# Editing a minibinder against a Rhodococcus hoagii protein

The target was the SMP-30/Gluconolactonase/LRE-like region domain-containing protein from Rhodococcus hoagii.

Target sequence: MLTTHNLGTPGLTRIPADRPGSPERVRSDLGTVDGVATDGDRVYLTTSFDPVSELKILSASDLRGPVRAIPLPGIGPLNVADDLTVGPDGAVYLAYNVAGKVLRVDPVAGTSCEIASGLMLTSAVKFGAGPGWDSRALYAVGFDGAVRKLTPPVG

Starting binder sequence: SELARVFELADRSGREPSPELIRAIDRIADREDQGKLPALLAYFYIEFRLPVEPLVASARDHPDDPPRVRAAAIALKVEGRHDEAEELERRARQ

A model of the two together, with the target as the first chain:
């Protein structure tokens, strides 16, 4: 399991499934990393407080290796990029907590678009799962526990 | 700037905010004009588990600033104080 710490001593930490009491700091050169999501061998990270918000990409099989960065719009500390998820389409969906927005990022093309706004203090996004949820819909979750169903634009 | 000082102090504090950081955040929350900062202030109060009363008091004093009122209401809801959040927003709409 991968976890991050965005203030104080920011960095990426690994918590081995077979030794959960033995966390291992992997690296600390990623900026103010916050959200973490995985898709196969790709690890996706957001940065919350760097001057430019970024989606960072690295290899799960080479966690200390090269990092690709996709710059995201806006001023980092006024966005506060937070949690993220990988959609069924392979795109990355992330919350701009403070800016109150949700972005869709194409990690192959390195492009992004805003798909929702007006969602002050939204900390996470997830696709629906389980009874009563629409698995094709993205849900935004705020600090106050509010859940809003989003329908991403369909091409 | 005041915001730059908050980030500088936050970077040094780790998970437990210093008294100096708390005072810096509170001073911004007390400003007459917060500009684009209300959501960011609430973010810090929520993340550092600070008492939200300065946000609430500021929102009550400035009901004509919708982002300030909304941010304080969210902070109240995080603490389970839903009736207070609703009252705050209701008063601001008069």
């Amino acid at each position: 399991m991968l976890t991050t710490h965005n203030l104080g001593t920011p960095g990426l930490t690994r918590i081995p499934a077979d030794r959960p009491g033995s966390p291992e700091r992997v690296r600390s050169d990623l900026g103010t990393v916050d959200g973490v999501a995985t898709d196969g061998d790709r690890v996706y990270l957001t940065t919350s407080f760097d001057p430019v918000s970024e989606l960072k990409i690295l290899s799960a099989s080479d966690l200390r290796g090269p990092v690709r960065a996709i710059p995201l719009p806006g001023i980092g500390p006024l966005n506060v990029a937070d949690d993220l998820t990988v959609g069924p389409d392979g795109a990355v969906y992330l919350a701009y907590n403070v800016a109150g927005k949700v972005l869709r990022v194409d990690p192959v093309a390195g492009t992004s678009c805003e798909i929702a706004s007006g969602l002050m203090l939204t900390s996470a996004v997830k696709f629906g799962a389980g009874p009563g949820w629409d698995s094709r819909a993205l849900y935004a979750v705020g600090f106050d526990g509010a859940v809003r169903k989003l329908t991403p634009p369909v091409g | 700037s005041e915001l730059a000082r908050v980030f500088e102090l936050a970077d040094r504090s780790g998970r437990e905010p210093s008294p100096e950081l708390i005072r810096a955040i509170d001073r911004i929350a007390d400003r007459e004009d917060q500009g684009k900062l209300p959501a960011l202030l609430a973010y810090f109060y929520i993340e550092f588990r600070l008492p939200v009363e300065p946000l609430v008091a500021s929102a009550r004093d400035h009901p004509d600033d919708p982002p300030r009122v909304r941010a304080a209401a969210i902070a109240l809801k995080v603490e389970g104080r839903h009736d207070e959040a609703e009252e705050l927003e209701r008063r601001a709409r008069q």

All structures and changes in binding described here were predicted by computation, and none was observed in an experiment.

## 1. I46M/K77E

The variant I46M/K77E was predicted to bind far worse than the starting design, which remained the reference. Binder I46 in helix 3 had packed against target F143, and binder K77 in helix 5 against target D144. The variant could not be placed reliably on the target. Glutamate near an aspartate may have caused repulsion, but either edit could have been responsible.

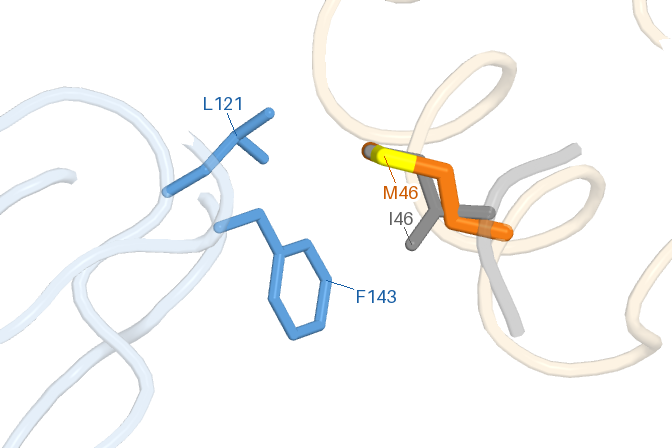
I46M beside target L121 and F143, with the old side chain in gray, the new one in orange and target residues in blue. Only one of the repeated predictions is pictured each time, with dashes for its possible hydrogen bonds; some don't hold up in repeat predictions, and the text doesn't count them.

## 2. R15T/I46Y

Predicted affinity fell sharply with R15T/I46Y, and no dependable binding pose emerged. Binder R15, in a loop, had made no consistent contact with the target. Suspicion therefore fell on the tyrosine, which may have been too large for the space beside target F143.

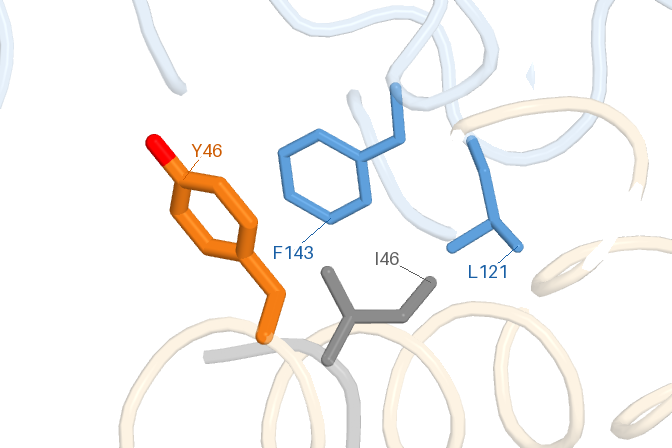
I46Y near target L121 and F143, with the variant overlaid on the reference pose.

## 3. A39I/R70Q

The predicted effect of A39I/R70Q was strongly negative. In binder helix 3, isoleucine kept the contacts of A39 with target V98 and M120 and also reached L121. In helix 5, glutamine only grazed target M120, against which binder R70 had packed. Neither the added hydrophobic contact nor the removal of a positive charge near target R148 was enough to make the pair favorable.

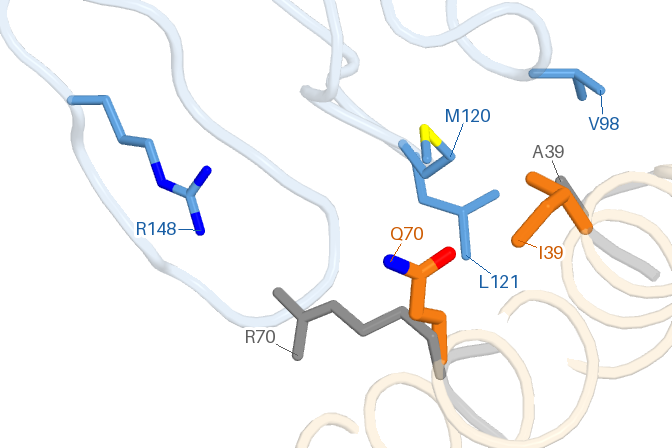
A39I/R70Q with target V98, M120, L121 and R148.

## 4. A10N/A71S

A10N/A71S was predicted to impair binding severely. Binder A10 in helix 1 had lightly touched target L7 and G8, and binder A71 in helix 5 had brushed target M120. Larger, polar replacements may have fitted poorly or weakened the helices, but the variant's pose was too uncertain to tell.

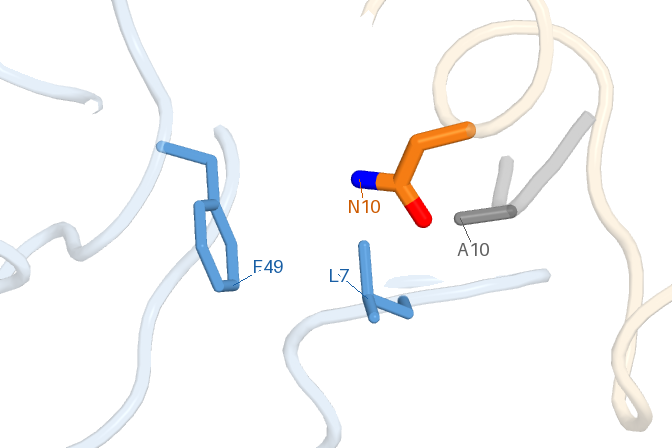
A10N near target L7 and F49, with the variant superimposed on the reference pose.

## 5. L37D/I46M

With L37D/I46M, the design was predicted to bind much worse. In helix 3, binder L37 had only skimmed target L78, whereas binder I46 had rested on target F143. The variant gave no trustworthy complex. Aspartate is charged and forms helices poorly, so it may have disturbed helix 3, although its effect could not be separated from that of the methionine.

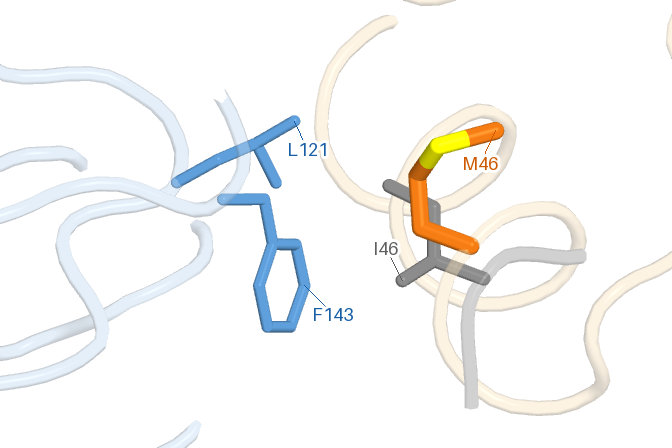
I46M alongside target L121 and F143.

## 6. I46R/R70M

I46R/R70M had a large negative predicted effect and left the binder's placement unresolved. Methionine removed the charge of binder R70, which had lain against target M120 and near target R148. The other edit put a charge where isoleucine had covered target F143, plausibly spoiling a hydrophobic contact.

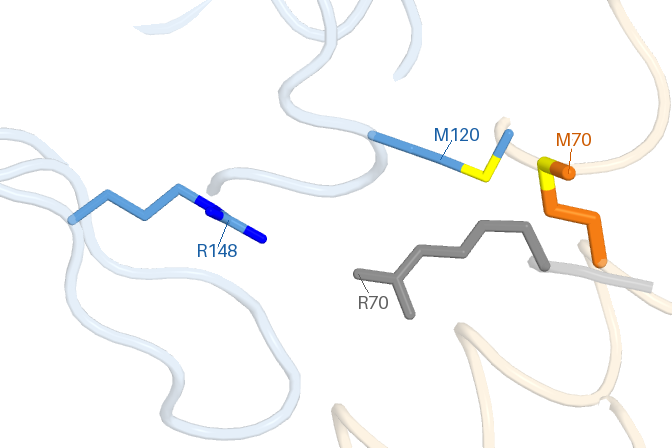
R70M near target M120 and R148, with the variant laid over the reference pose.

## 7. R15H/I46M

Predicted affinity fell steeply with R15H/I46M, and no reliable pose was found. Binder R15 had lacked a steady partner, which pointed toward the edit facing target F143. I46M had now fared badly in three different pairs, suggesting that flexible methionine was a poor substitute for compact, branched isoleucine, though it had not been tested alone.

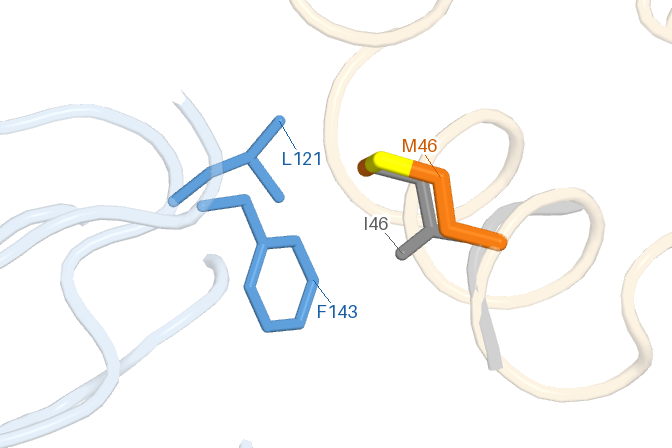
I46M next to target L121 and F143.

## 8. E47M/A71Y

E47M/A71Y was predicted to bind far worse, so the starting design was still the reference. In helix 3, methionine kept the contact of binder E47 with target F143 and added target L7, which binder F48 also reached. Tyrosine packed against target M120 and L121, where alanine had only brushed M120. Binder A39, however, lost its contact with target M120. The bulky ring may have displaced a better fit even as it added contacts.

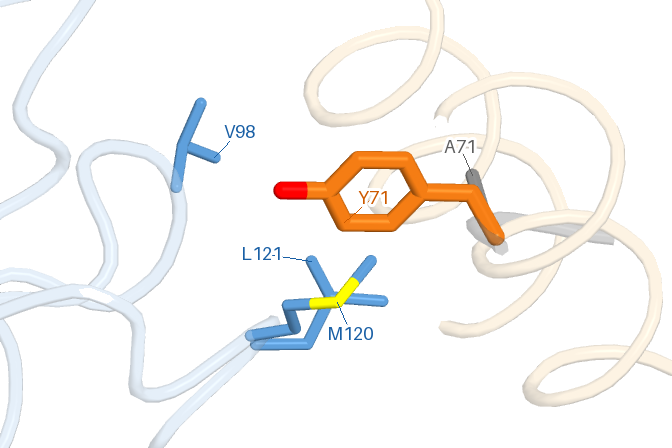
A71Y with target V98, M120 and L121.

## 9. F7A/V78N

F7A/V78N was predicted to improve binding and became the reference. In helix 1, binder F7 had packed against target F49 and P77, while alanine made no lasting contact. In helix 5, asparagine replaced valine's packing against target F143 with a hydrogen bond to that residue's backbone.

The binder also shifted, bringing its K36 onto target L78, its F44 onto target F49 and its I74 onto target F143. Removing the ring may have let the helices settle differently, and the amide may have anchored them, but the two contributions were not isolated.

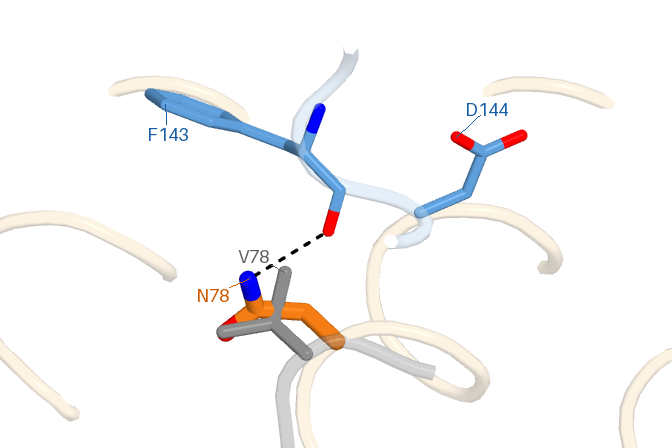
V78N beside target F143 and D144.

## 10. D11G/P67E

Predicted affinity rose with D11G/P67E, and both edits were carried forward. Binder D11 in helix 1 had no steady partner, whereas glycine lightly touched target N6, G8, P10 and T32. At binder position 67 in helix 5, glutamate grazed target M120, as proline had.

The pose moved again. Binder L3 now packed against target P77 and L78, and binder A7 against target F49, while binder K36 lost its packing with target L78. Removing the aspartate side chain may have allowed helix 1 to approach more closely.

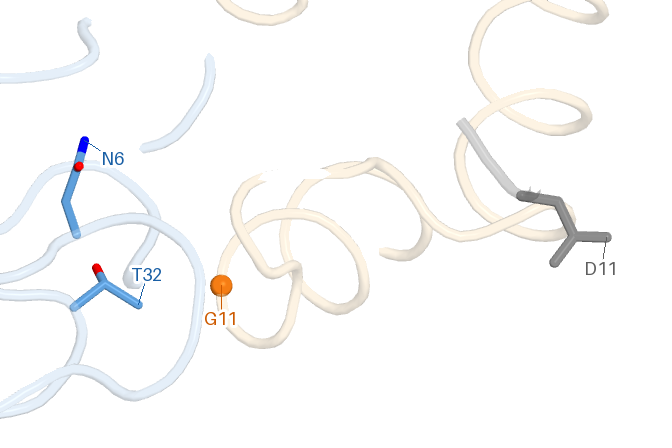
D11G near target N6 and T32, with the previous binder overlaid on the new pose.

## 11. S13H/R70L

S13H/R70L was predicted to bind worse than the new reference. Binder S13, in a loop, had shared a backbone-to-backbone hydrogen bond with target G8, whereas histidine only brushed target N6 and G8. Leucine preserved the packing of binder R70 against target M120 but lost its hydrogen bond to the backbone of target G118. These lost bonds probably outweighed the closer packing of binder E67 against target M120.

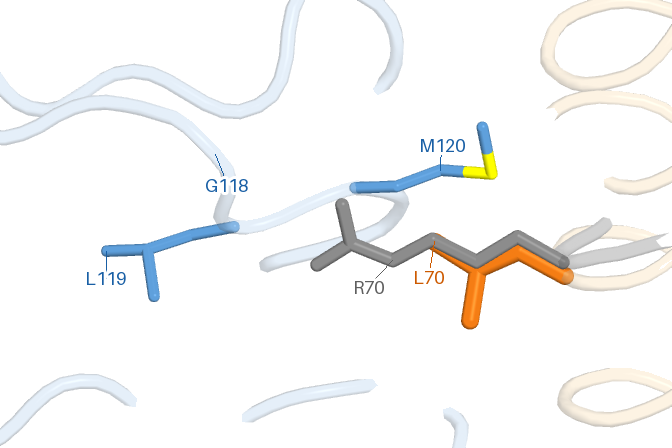
R70L with target G118, L119 and M120.

## 12. E67P/R70E

For E67P/R70E, the predicted effect was strongly negative. The restored proline touched target M120 as lightly as glutamate had. Binder E70 still lay against target M120, but could not donate arginine's hydrogen bond to the backbone of target G118. That loss was a plausible cause, and the contacts did not reveal whether proline added a cost.

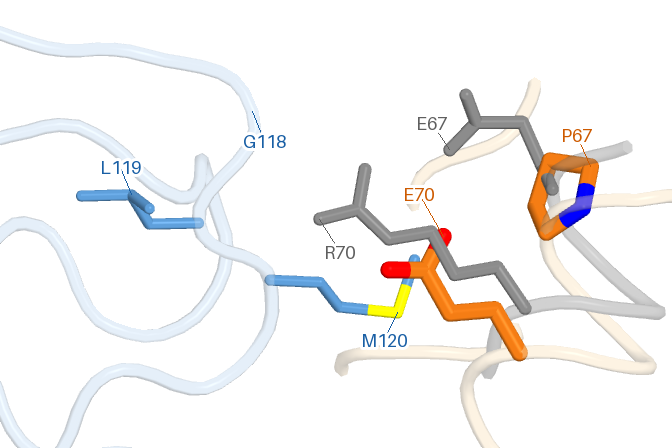
E67P/R70E beside target G118, L119 and M120.

## 13. R12K/E47Q

R12K/E47Q was predicted to impair binding. Lysine in helix 1 kept arginine's faint contact with target G8, and glutamine packed against target F143 as glutamate had. Elsewhere, binder E67 gained packing against target M120, while binder A10 lost its packing against target F49. Contacts at the edited positions did not explain the outcome.

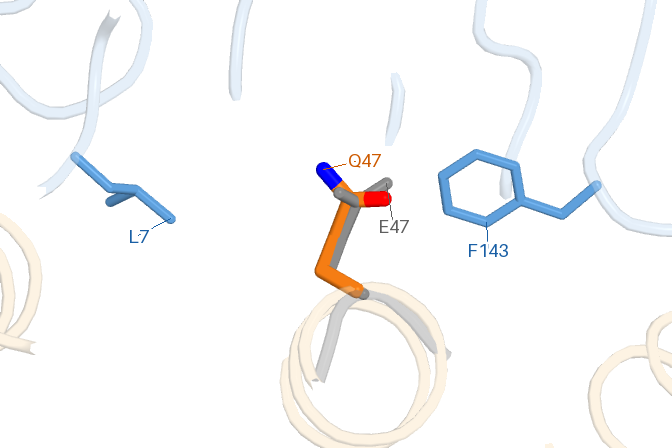
E47Q with target L7 and F143.

## 14. A39L/R70Y

Predicted affinity fell greatly with A39L/R70Y. Compared with alanine, leucine kept target M120 and reached L121 but gave up V98. Tyrosine rested on target M120 without arginine's bond to target G118. Binder S13 gained a backbone hydrogen bond with target N6, while binder A7 lost its packing against target F49. As with A39I, a larger side chain may have crowded helix 3 against the target, although both variants also replaced binder R70.

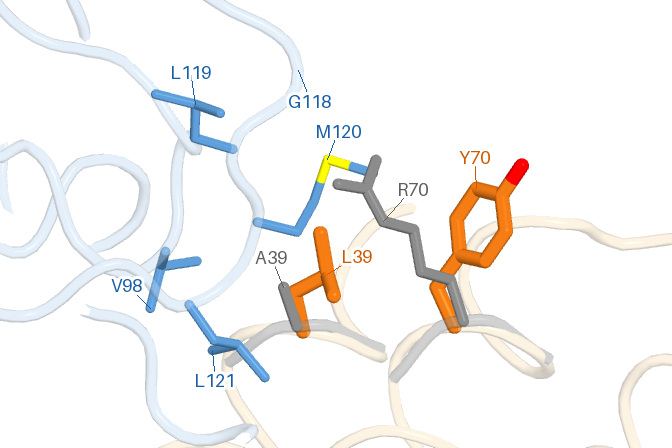
A39L/R70Y among target V98, G118, L119, M120 and L121.

## 15. S13Y/A39V

S13Y/A39V was predicted to bind much worse, and its position on the target was uncertain. Tyrosine may have disturbed the loop that bonded binder S13 to target G8. Valine, though only modestly larger than alanine, may also have been too big for the space against target V98 and M120.

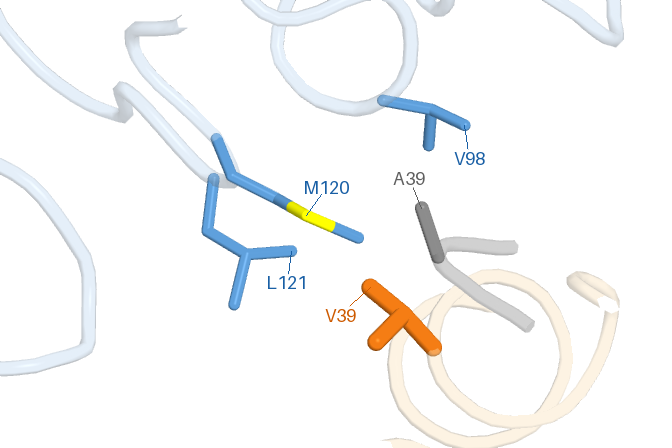
A39V beside target V98, M120 and L121.

## 16. E47M/R70E

The predicted effect of E47M/R70E was negative. Methionine retained the packing against target F143, and glutamate that against target M120, but the hydrogen bond to target G118 was lost again. The setback was smaller than with E67P/R70E, so the accompanying edit mattered: proline may have hurt there, or methionine helped here.

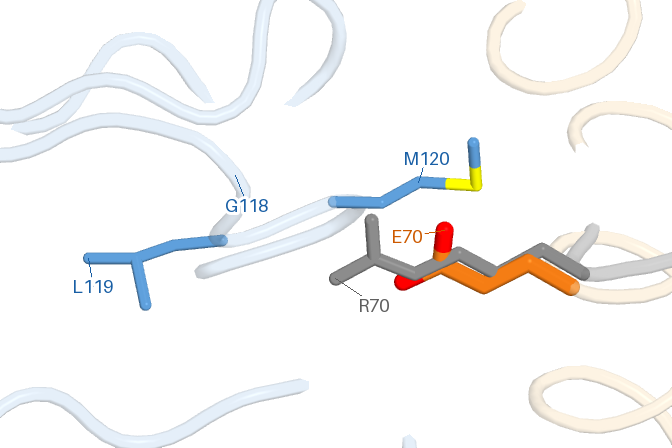
R70E with target G118, L119 and M120.

## 17. F44L/A71G

F44L/A71G was predicted to bind better and became the reference. In helix 3, leucine only grazed target F49, against which binder F44 had packed. Glycine kept alanine's light touch on target M120 and also brushed L121.

Elsewhere, binder G14 formed a backbone-to-backbone hydrogen bond with target G8, binder L40 packed against target F49, and binder E67 against target M120. Binder E47 lost its packing against target F143. The smaller residues may have made room for their neighbors to fit, though neither edit could be credited alone.

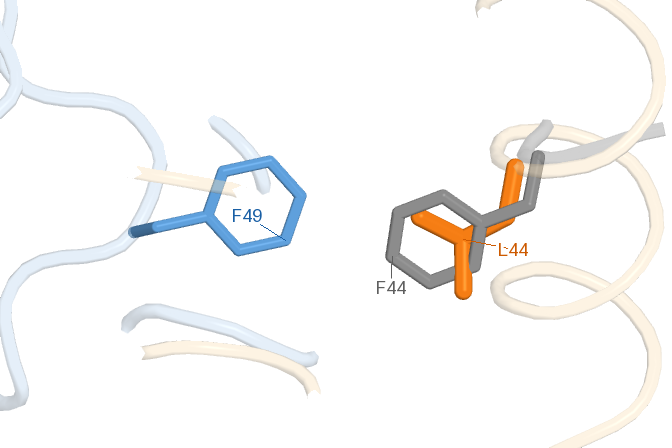
F44L beside target F49.

## The final design and what the target favors

The best design combined F7A/V78N, D11G/P67E and F44L/A71G. It was predicted to bind far better than the starting design, and its interface was modelled with confidence.

Final binder sequence: SELARVAELAGRSGREPSPELIRAIDRIADREDQGKLPALLAYLYIEFRLPVEPLVASARDHPDDPERVRGAAIALKNEGRHDEAEELERRARQ

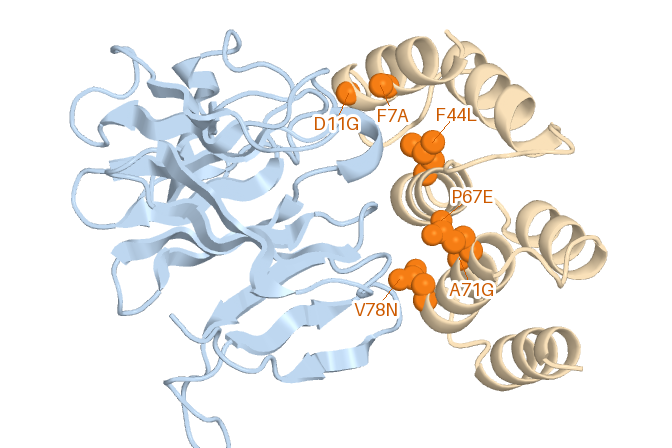
The final complex, with the target in pale blue, the binder in pale orange and side chains that differ from the start as orange spheres.

The predictions favored a largely hydrophobic interface centered on helices 3 and 5. The aromatic binder residue Y43 spanned target F49, V80, N97, V98 and F143. Binder L40 covered target F49 and V98, binder I74 met target M120, L121, F143 and D144, and binder L3 in helix 1 lay against target P77 and L78. These positions were never edited, so their importance was inferred from contacts. Binder I46 on target F143, E67 on target M120 and K77 on target D144 extended this surface.

Around it, the predictions favored hydrogen bonds to the target's backbone: binder R70 to target G118, binder N78 to target F143, and the loop after helix 1 to target G8. They also favored small residues where the binder approached closely, with alanine at positions 7, 10 and 39 and glycine at 11 and 71, along with leucine in place of phenylalanine at 44.

The predictions disfavored variants that enlarged binder A39 or A71 or replaced binder S13, I46, E47 or R70, even though that arginine lay near the like charge of target R148. Because all edits came in pairs, these preferences remained inferences. Overall, predicted affinity rose in variants that removed bulk and gained packing elsewhere, and it fell in several that added contacts through larger side chains.